# Reviewing a nanobody against an acyl carrier protein

The most distinctive residue at this site is a serine at the start of a target helix. In acyl carrier proteins, a serine in this position typically carries the phosphopantetheine arm that holds the growing acyl chain. Around it the surface is partly greasy and strongly acidic, so a binder has two kinds of chemistry to satisfy.

The target is an acyl carrier protein from *Streptomyces bohaiensis*, and the binder is a nanobody. Structures and binding changes alike are a computational model's predictions, not observations.

Target sequence: MNDQHAAATAGPSEDERAVQDWVLERLAAHLEVPVEQLPEDAVFTEVGLSSIRAVELVTEIEEQYDLELSPVLLYDHPSVLEVARRVTEARRGVAAGADG

Starting binder sequence: EVQLVESGGGLVQTGGSLRLSCTASGSILNFKLIGWYRQVPGTQYELVAGIYNPILIVYEDSVKGRFTISRDNAKNTLYLQMNSLKPEDTGMYYCAGKEGGKIRRSWGQGTQVTVSS

This is the structural model for those sequences.
Amino acid sequence: MNDQHAAATAGPSEDERAVQDWVLERLAAHLEVPVEQLPEDAVFTEVGLSSIRAVELVTEIEEQYDLELSPVLLYDHPSVLEVARRVTEARRGVAAGADG
Amino acid sequence: EVQLVESGGGLVQTGGSLRLSCTASGSILNFKLIGWYRQVPGTQYELVAGIYNPILIVYEDSVKGRFTISRDNAKNTLYLQMNSLKPEDTGMYYCAGKEGGKIRRSWGQGTQVTVSS
Repeated sequence: MNDQHAAATAGPSEDERAVQDWVLERLAAHLEVPVEQLPEDAVFTEVGLSSIRAVELVTEIEEQYDLELSPVLLYDHPSVLEVARRVTEARRGVAAGADG
Repeated sequence: EVQLVESGGGLVQTGGSLRLSCTASGSILNFKLIGWYRQVPGTQYELVAGIYNPILIVYEDSVKGRFTISRDNAKNTLYLQMNSLKPEDTGMYYCAGKEGGKIRRSWGQGTQVTVSS
């Protein structure tokens, strides 16, 4: 067995998992497929999410979690887990304030 | 509060054209996202065409090449030119936008587009 850089690939925290699950369900809805057909860490572009549906999905996430995400997210070909981590970071940043 | 007012809907035959307008009571440059949504009865609103982060223009696949979104910043007006209309384009069309720093979208009252065969 190989050592790997597993720290970056460790499973999500409980808070991240809840966001990941919600985002995955919404992604499946936009793609009109059962959520079971998607990898848990689906990459939006690789599973066929169009640009317009990606804009809608980001908007839904912002409304669901009462936060604003950087537009850079759409340019970086995000995955469900990466989005979940960005949502969790945004929530922590708001709670911690600036330069904390 | 920004108000959005749509106009330009109506009845048109298949193959025809319509131009929808949406005038904002404030600057449309304040919108992170502004676009046209269509509601199909019993479903959520779906974005049909939008302008995101000033330079990204997105279209639903079924309207690409037939619909063109544009804006006149001096008039605070968003447009949707709808060409080669099909019966499946029938629906209530809403202008809506999300200002930077806001959570909720601002919505117009809608304009009906009906395409007959």

Numbering is sequential along each chain, so binder positions do not follow antibody numbering schemes.

The serine is S51 of the target. In the starting model, binder V58 rests on S51 and its neighbour I52, while binder L33 and Y52 cover target V55, with Y52 also reaching L74. Binder K32, K98 and R105 form salt bridges with target acids: K32 with E62 and E68, K98 with E62, and R105 with E63. Binder E60 reverses the pattern by pairing with target R53. Binder I103 lies over E63, D66 and L67. Each trial below changes the running best, which at first is this starting design.

## 1. Trial 1: L33→I

L33 is in CDR1, where its greasy side chain sits against target V55. The mutation swaps leucine for its isomer, isoleucine.

Predicted binding change for L33→I: a decrease. The running best stays as it is. The model does not settle on a placement for I33, so its contacts cannot be read. Since the two side chains match in size and greasiness, the likely issue is shape, with isoleucine branching closer to the backbone.

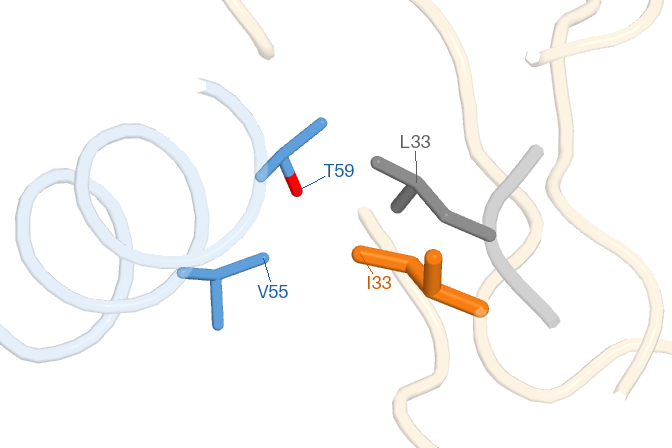
L33→I in close-up, with the old side chain gray, the new one orange, and target residues V55 and T59 blue. Dashes in these pictures mark polar contacts in a single prediction; the description keeps to bonds found in a majority of the models.

## 2. Trial 2: L33→S with I103→L

This trial returns to L33 and its contact with target V55, now placing a small polar serine there. It also changes I103 in CDR3, which covers target E63, D66 and L67, to leucine.

Bottom line on the pair: much poorer predicted binding, and the running best is kept. Neither new side chain has a trustworthy placement. Serine is too small and polar to replace leucine's greasy contact, which may explain part of the loss, but the trial cannot separate the two mutations.

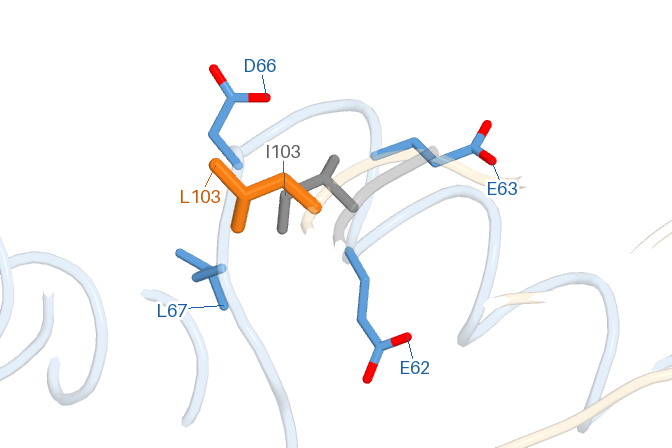
I103→L in close-up, with target residues E62, E63, D66 and L67.

## 3. Trial 3: K32→R with I103→T

K32 in CDR1 forms salt bridges with target E62 and E68, hydrogen-bonds to the backbone of L69 and leans on P71. It becomes arginine, while I103, over E63, D66 and L67, becomes threonine.

The pair is predicted to render the binder neither more nor less potent at binding the target, so the running best does not change. R32 keeps both salt bridges and the bond to L69's backbone, but loses P71. T103 stays near D66 and L67 and hydrogen-bonds to D66. Arginine preserves lysine's positive charge, which probably helps the pair hold level.

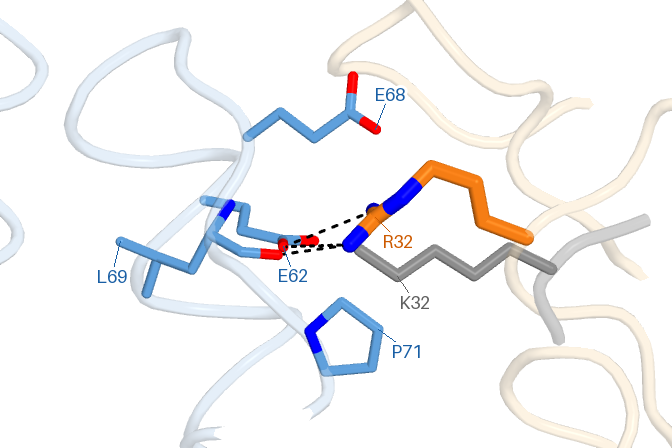
K32→R in close-up, with target residues E62, E68, L69 and P71.

## 4. Trial 4: L33→V with Y52→H

L33 again gives up its place against target V55, this time to the shorter valine. In CDR2, Y52, which lies against V55 and L74, becomes histidine.

Binding of the target after this pair is predicted to deteriorate badly, and the running best stands. The model is unsure where either new side chain goes. Both replacements are smaller than the originals, so the greasy patch is probably less well covered, though the damage cannot be divided between them.

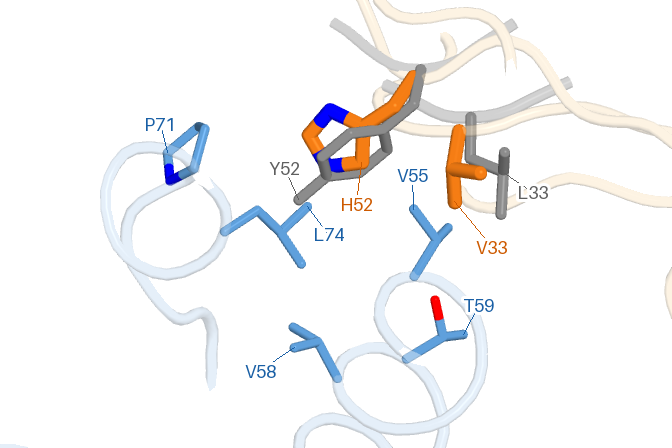
L33→V and Y52→H in close-up, with target residues V55, V58, T59, P71 and L74.

## 5. Trial 5: Y59→E with G101→S

Y59, at the edge of CDR2, only grazes target I52. G101 in CDR3 contributes a hydrogen bond from its backbone to target E68. They become glutamate and serine.

Introduced into this binder, the pair is a predicted setback for binding, and it is not carried forward. E59 still only grazes I52. S101 loses the backbone hydrogen bond and is left with a faint contact to E68, while the unchanged I103 loses its hold on L67. The lost hydrogen bond may matter, as may a new negative charge facing an acidic target; the trial does not say which.

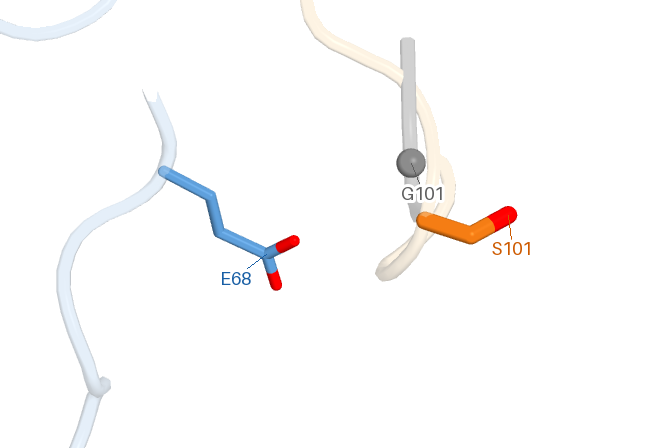
G101→S in close-up, with target residue E68.

## 6. Trial 6: K98→N

K98 in CDR3 forms a salt bridge with target E62. Asparagine is shorter and carries no charge.

For K98→N, the model predicts a decrease in binding, so lysine stays in the running best. N98 has no reliable placement. Whatever its position, it cannot form a salt bridge with E62, and that is the likeliest reason for the drop.

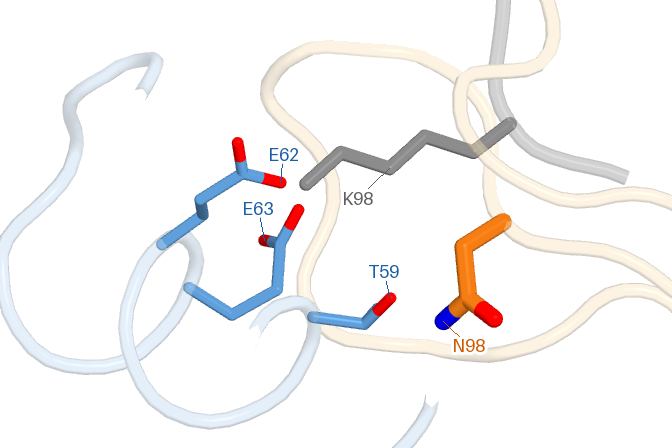
K98→N in close-up, with target residues T59, E62 and E63.

## 7. Trial 7: Y59→T

Y59 is tested alone here. Its link to the target is the same slight brush with I52, and threonine removes most of the side chain's bulk.

Bottom line on Y59→T: predicted binding is about the same, and the running best is retained. T59 of the binder touches I52 as lightly as tyrosine did. Elsewhere, binder V58 gains contact with target V55 while I103 loses L67. A side chain that contributes so little can plausibly be trimmed at little cost.

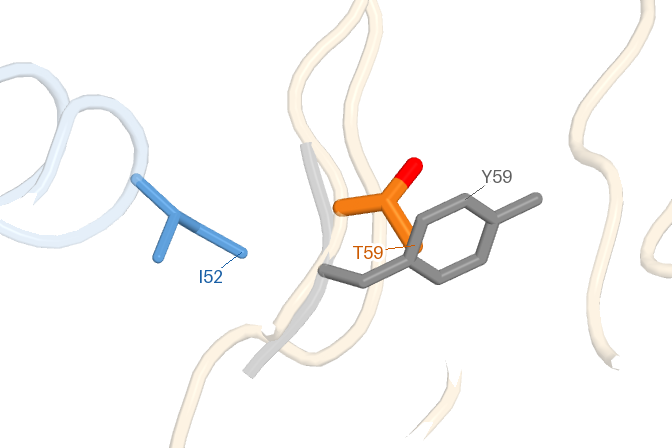
Y59→T in close-up, with target residue I52.

## 8. Trial 8: R105→H

R105, near the end of CDR3, rests on target T59 and forms a salt bridge with E63. Histidine is shorter and usually mostly uncharged at neutral pH.

R105→H is predicted to leave the binder neither more nor less potent at binding the target, and the running best keeps arginine. H105 replaces the salt bridge with a hydrogen bond to E63 and no longer rests on T59. That retained polar link may be enough to compensate.

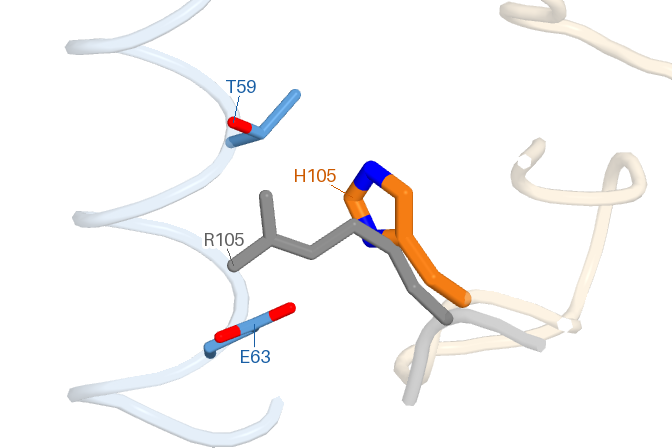
R105→H in close-up, with target residues T59 and E63.

## 9. Trial 9: K98→R

K98 and its salt bridge to target E62 come up again, this time with the positive charge kept and the side chain made larger.

Binding of the target by this binder after K98→R is predicted to deteriorate, so the mutation is dropped. Yet R98 keeps the salt bridge with E62, adds one with E63 and lies against E62. The contacts do not explain this result; they show only that positive charge is not the whole requirement here.

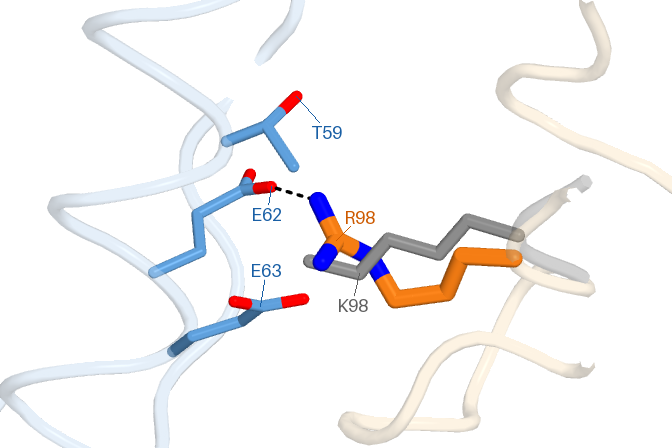
K98→R in close-up, with target residues T59, E62 and E63.

## 10. Trial 10: K98→Q

The same lysine, paired with target E62, now becomes glutamine, which is longer than asparagine but also uncharged.

Introduced into this binder, K98→Q is a predicted setback for binding, and the running best is unchanged. Q98 has no dependable placement. As with asparagine, the missing charge rules out the salt bridge to E62, a likely cause of the loss.

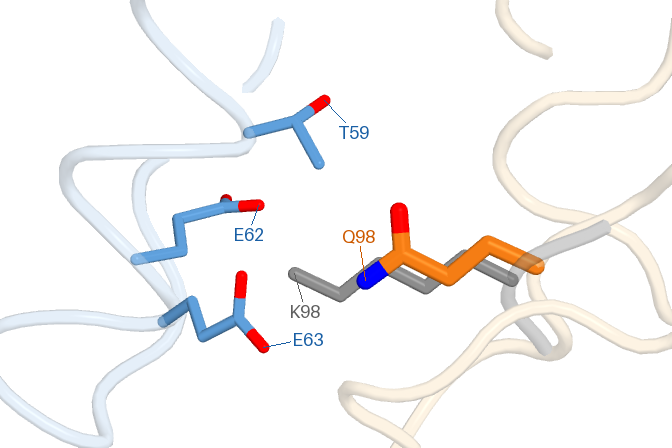
K98→Q in close-up, with target residues T59, E62 and E63.

## 11. Trial 11: G100→F

G100 in CDR3 has no side chain beyond a hydrogen and only skims target E68. Phenylalanine puts a large aromatic ring there.

Predicted binding change for G100→F: an increase. The mutation is carried forward, and the running best now has F100. The ring rests against target P71, and binder N53 gains a hydrogen bond from its backbone to target Y75. The likely benefit is a greasy contact where glycine offered almost nothing.

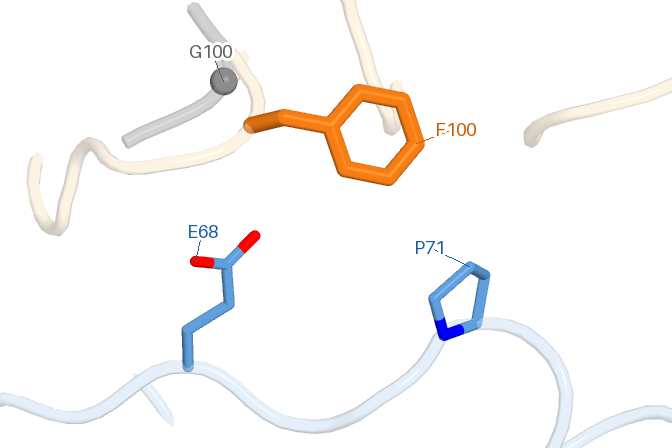
G100→F in close-up, with target residues E68 and P71.

## 12. Trial 12: K102→D

K102 in CDR3 is positively charged and has only a glancing contact with target E68. Aspartate reverses the charge.

Bottom line on K102→D: poorer predicted binding, and the running best keeps lysine. D102 has no steady contact with the target. The N53 backbone hydrogen bond to Y75 disappears, as does binder L56's contact with Y75. A negative charge facing an acidic surface is a reasonable suspect.

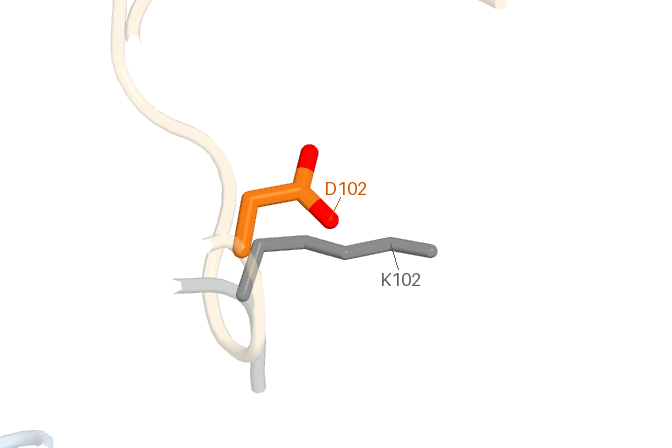
K102→D in close-up, where no target residue is close enough to be drawn.

## 13. Trial 13: V58→L

V58 in CDR2 rests on target S51 and I52. Leucine is slightly larger and just as greasy.

V58→L is predicted to make the binder neither more nor less potent at binding the target, and the running best keeps valine. L58 holds S51 and I52 and adds V55. Binder Y37 and R105 pick up contacts with E56, but L47 loses its own there and N53 loses its backbone bond to Y75. These gains and losses may roughly cancel.

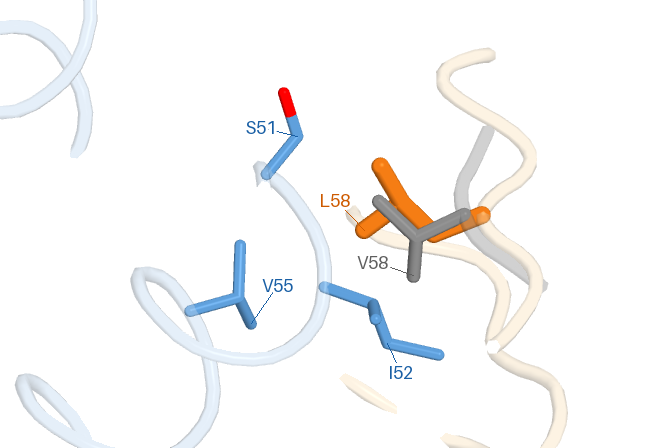
V58→L in close-up, with target residues S51, I52 and V55.

## 14. Trial 14: N53→M with V58→L

V58→L returns, again starting from valine on S51 and I52. It is joined by N53→M in CDR2, where N53's backbone hydrogen-bonds to target Y75.

Binding of the target by this binder is predicted to improve, and both mutations enter the running best. M53 gives up the bond to Y75 but rests on P71, while L58 covers I52 and V55. Because V58→L alone made no clear difference, the gain points to M53, on its own or in combination. Its long, greasy side chain plausibly suits P71.

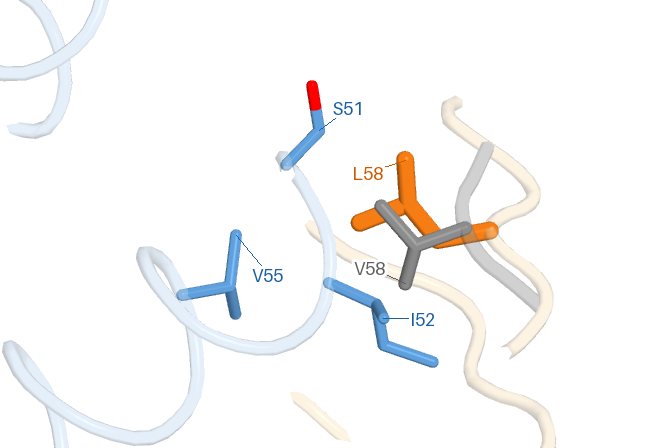
V58→L in close-up, made here alongside N53→M, with target residues S51, I52 and V55.

## 15. Trial 15: I103→R

In the running best, I103 lies against target D66 and L67. Arginine replaces its greasy side chain with a long, positively charged one.

Introduced into this binder, I103→R is a predicted improvement for binding, and R103 joins the running best. It stays against D66 and forms a salt bridge with it, while the contact with L67 goes. Binder K98 also gains contact with T59 and E63. Opposite charges may contribute, but K98's changes leave their share uncertain.

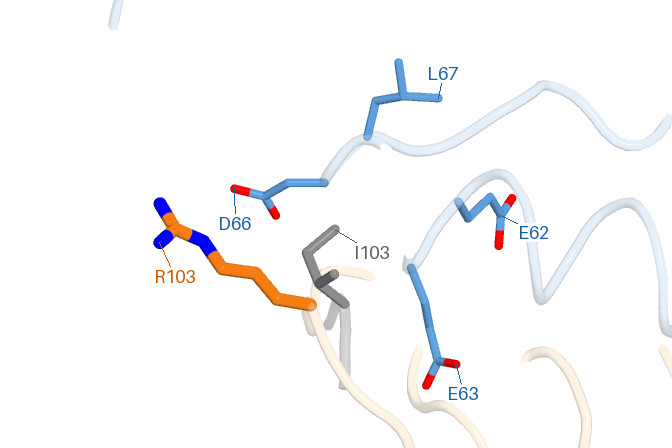
I103→R in close-up, with target residues E62, E63, D66 and L67.

## 16. Trial 16: Y52→R

Y52 now lies across target V55, P71 and L74. Arginine is also long, but it is charged and has no aromatic ring.

For Y52→R, the model predicts a large decrease in binding, and the running best keeps tyrosine. R52 only skims those same residues. Other contacts go too: K32's hydrogen bond to the backbone of L69, L33's contact with T59 and M53's with P71. A charged side chain is probably a poor match for this greasy patch.

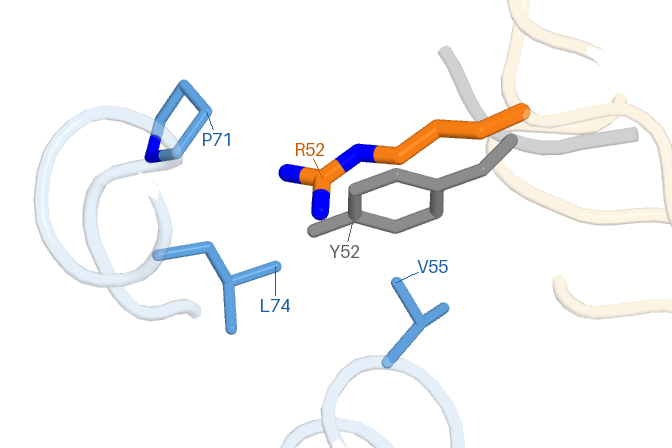
Y52→R in close-up, with target residues V55, P71 and L74.

## 17. Trial 17: R103→P

R103 rests on target D66 and forms a salt bridge with it. Proline is compact and uncharged, so it cannot keep that bridge.

Bottom line on R103→P: predicted binding is much as before, and the running best keeps arginine. P103 makes only faint contact with E63 and D66. The salt bridge therefore seems dispensable in the model, and the contacts do not show what makes up for it.

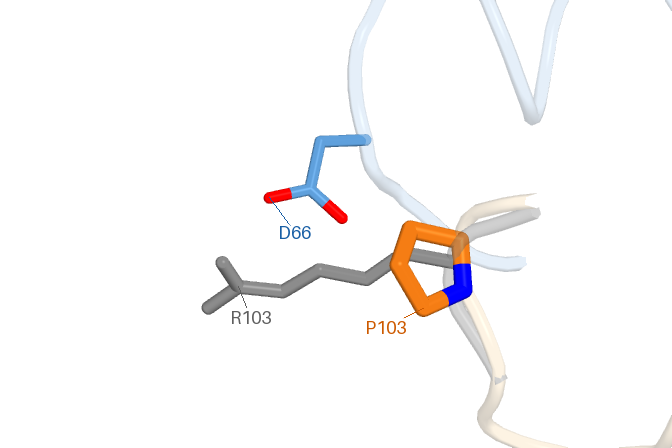
R103→P in close-up, with target residue D66.

## 18. Trial 18: K32→H with R105→T

K32 forms salt bridges with target E62 and E68 and hydrogen-bonds to the backbone of L69. R105 forms salt bridges with E56 and E63, rests on E63 and adds a backbone hydrogen bond to it. They become histidine and threonine.

The pair is predicted to render the binder far less potent at binding the target, and neither mutation is kept. The model places neither new side chain with confidence. Weakening positive charge at two positions facing acids probably hurts, but the trial cannot say which change costs more.

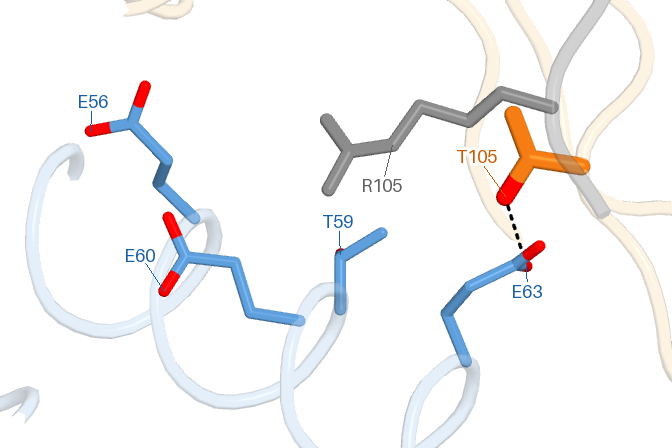
R105→T in close-up, with target residues E56, T59, E60 and E63.

## The final design

The overall best is the design reached in trial 15. It carries N53→M, V58→L, G100→F and I103→R, and its predicted binding is far better than the starting design's.

Final binder sequence: EVQLVESGGGLVQTGGSLRLSCTASGSILNFKLIGWYRQVPGTQYELVAGIYMPILILYEDSVKGRFTISRDNAKNTLYLQMNSLKPEDTGMYYCAGKEFGKRRRSWGQGTQVTVSS

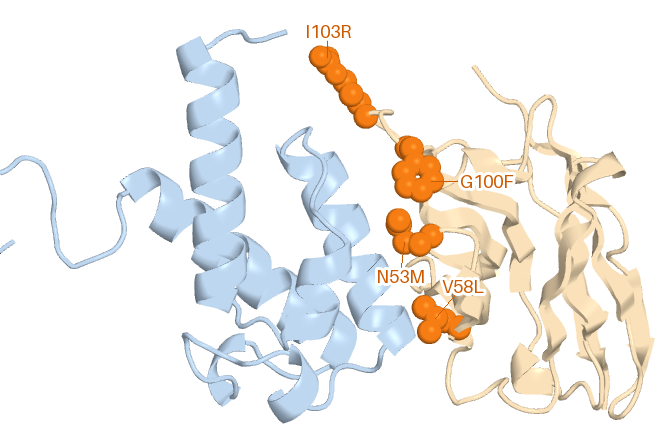
The whole final complex, with the target pale blue, the binder pale orange, and the side chains that differ from the start shown as orange spheres.

## What this target wants from a binder

The predictions favor a greasy core flanked by positive charge. At the core, position 33 favors leucine: isoleucine alone is worse, and serine and valine appear only in pairs that fare far worse. Position 52 favors tyrosine against V55, P71 and L74. Arginine there is a large predicted loss, and histidine remains doubtful because it was tested alongside a change at 33. Position 58 accepts valine or leucine.

Around P71, the predictions favor adding greasy bulk. Phenylalanine at 100 helps by itself, although it has no notable contact in the final model, so its lasting role is unclear. Methionine at 53 looks helpful, but it was never tested without leucine at 58.

Facing the acids, position 98 favors lysine specifically; asparagine, glutamine and even arginine are predicted to be worse. Position 32 appears to accept lysine or arginine, while histidine is suspect but not isolated. Position 105 tolerates histidine in place of arginine, and threonine was tried only in a losing pair. Position 103 is more permissive: arginine improves on isoleucine, yet proline performs about as well as arginine, so a salt bridge to D66 is optional.

At the edges, threonine can replace tyrosine at 59. Glycine at 101 is the safer choice, though the serine result is tied to glutamate at 59. Above all, the predictions advise against aspartate at 102 and against a charged side chain at 52.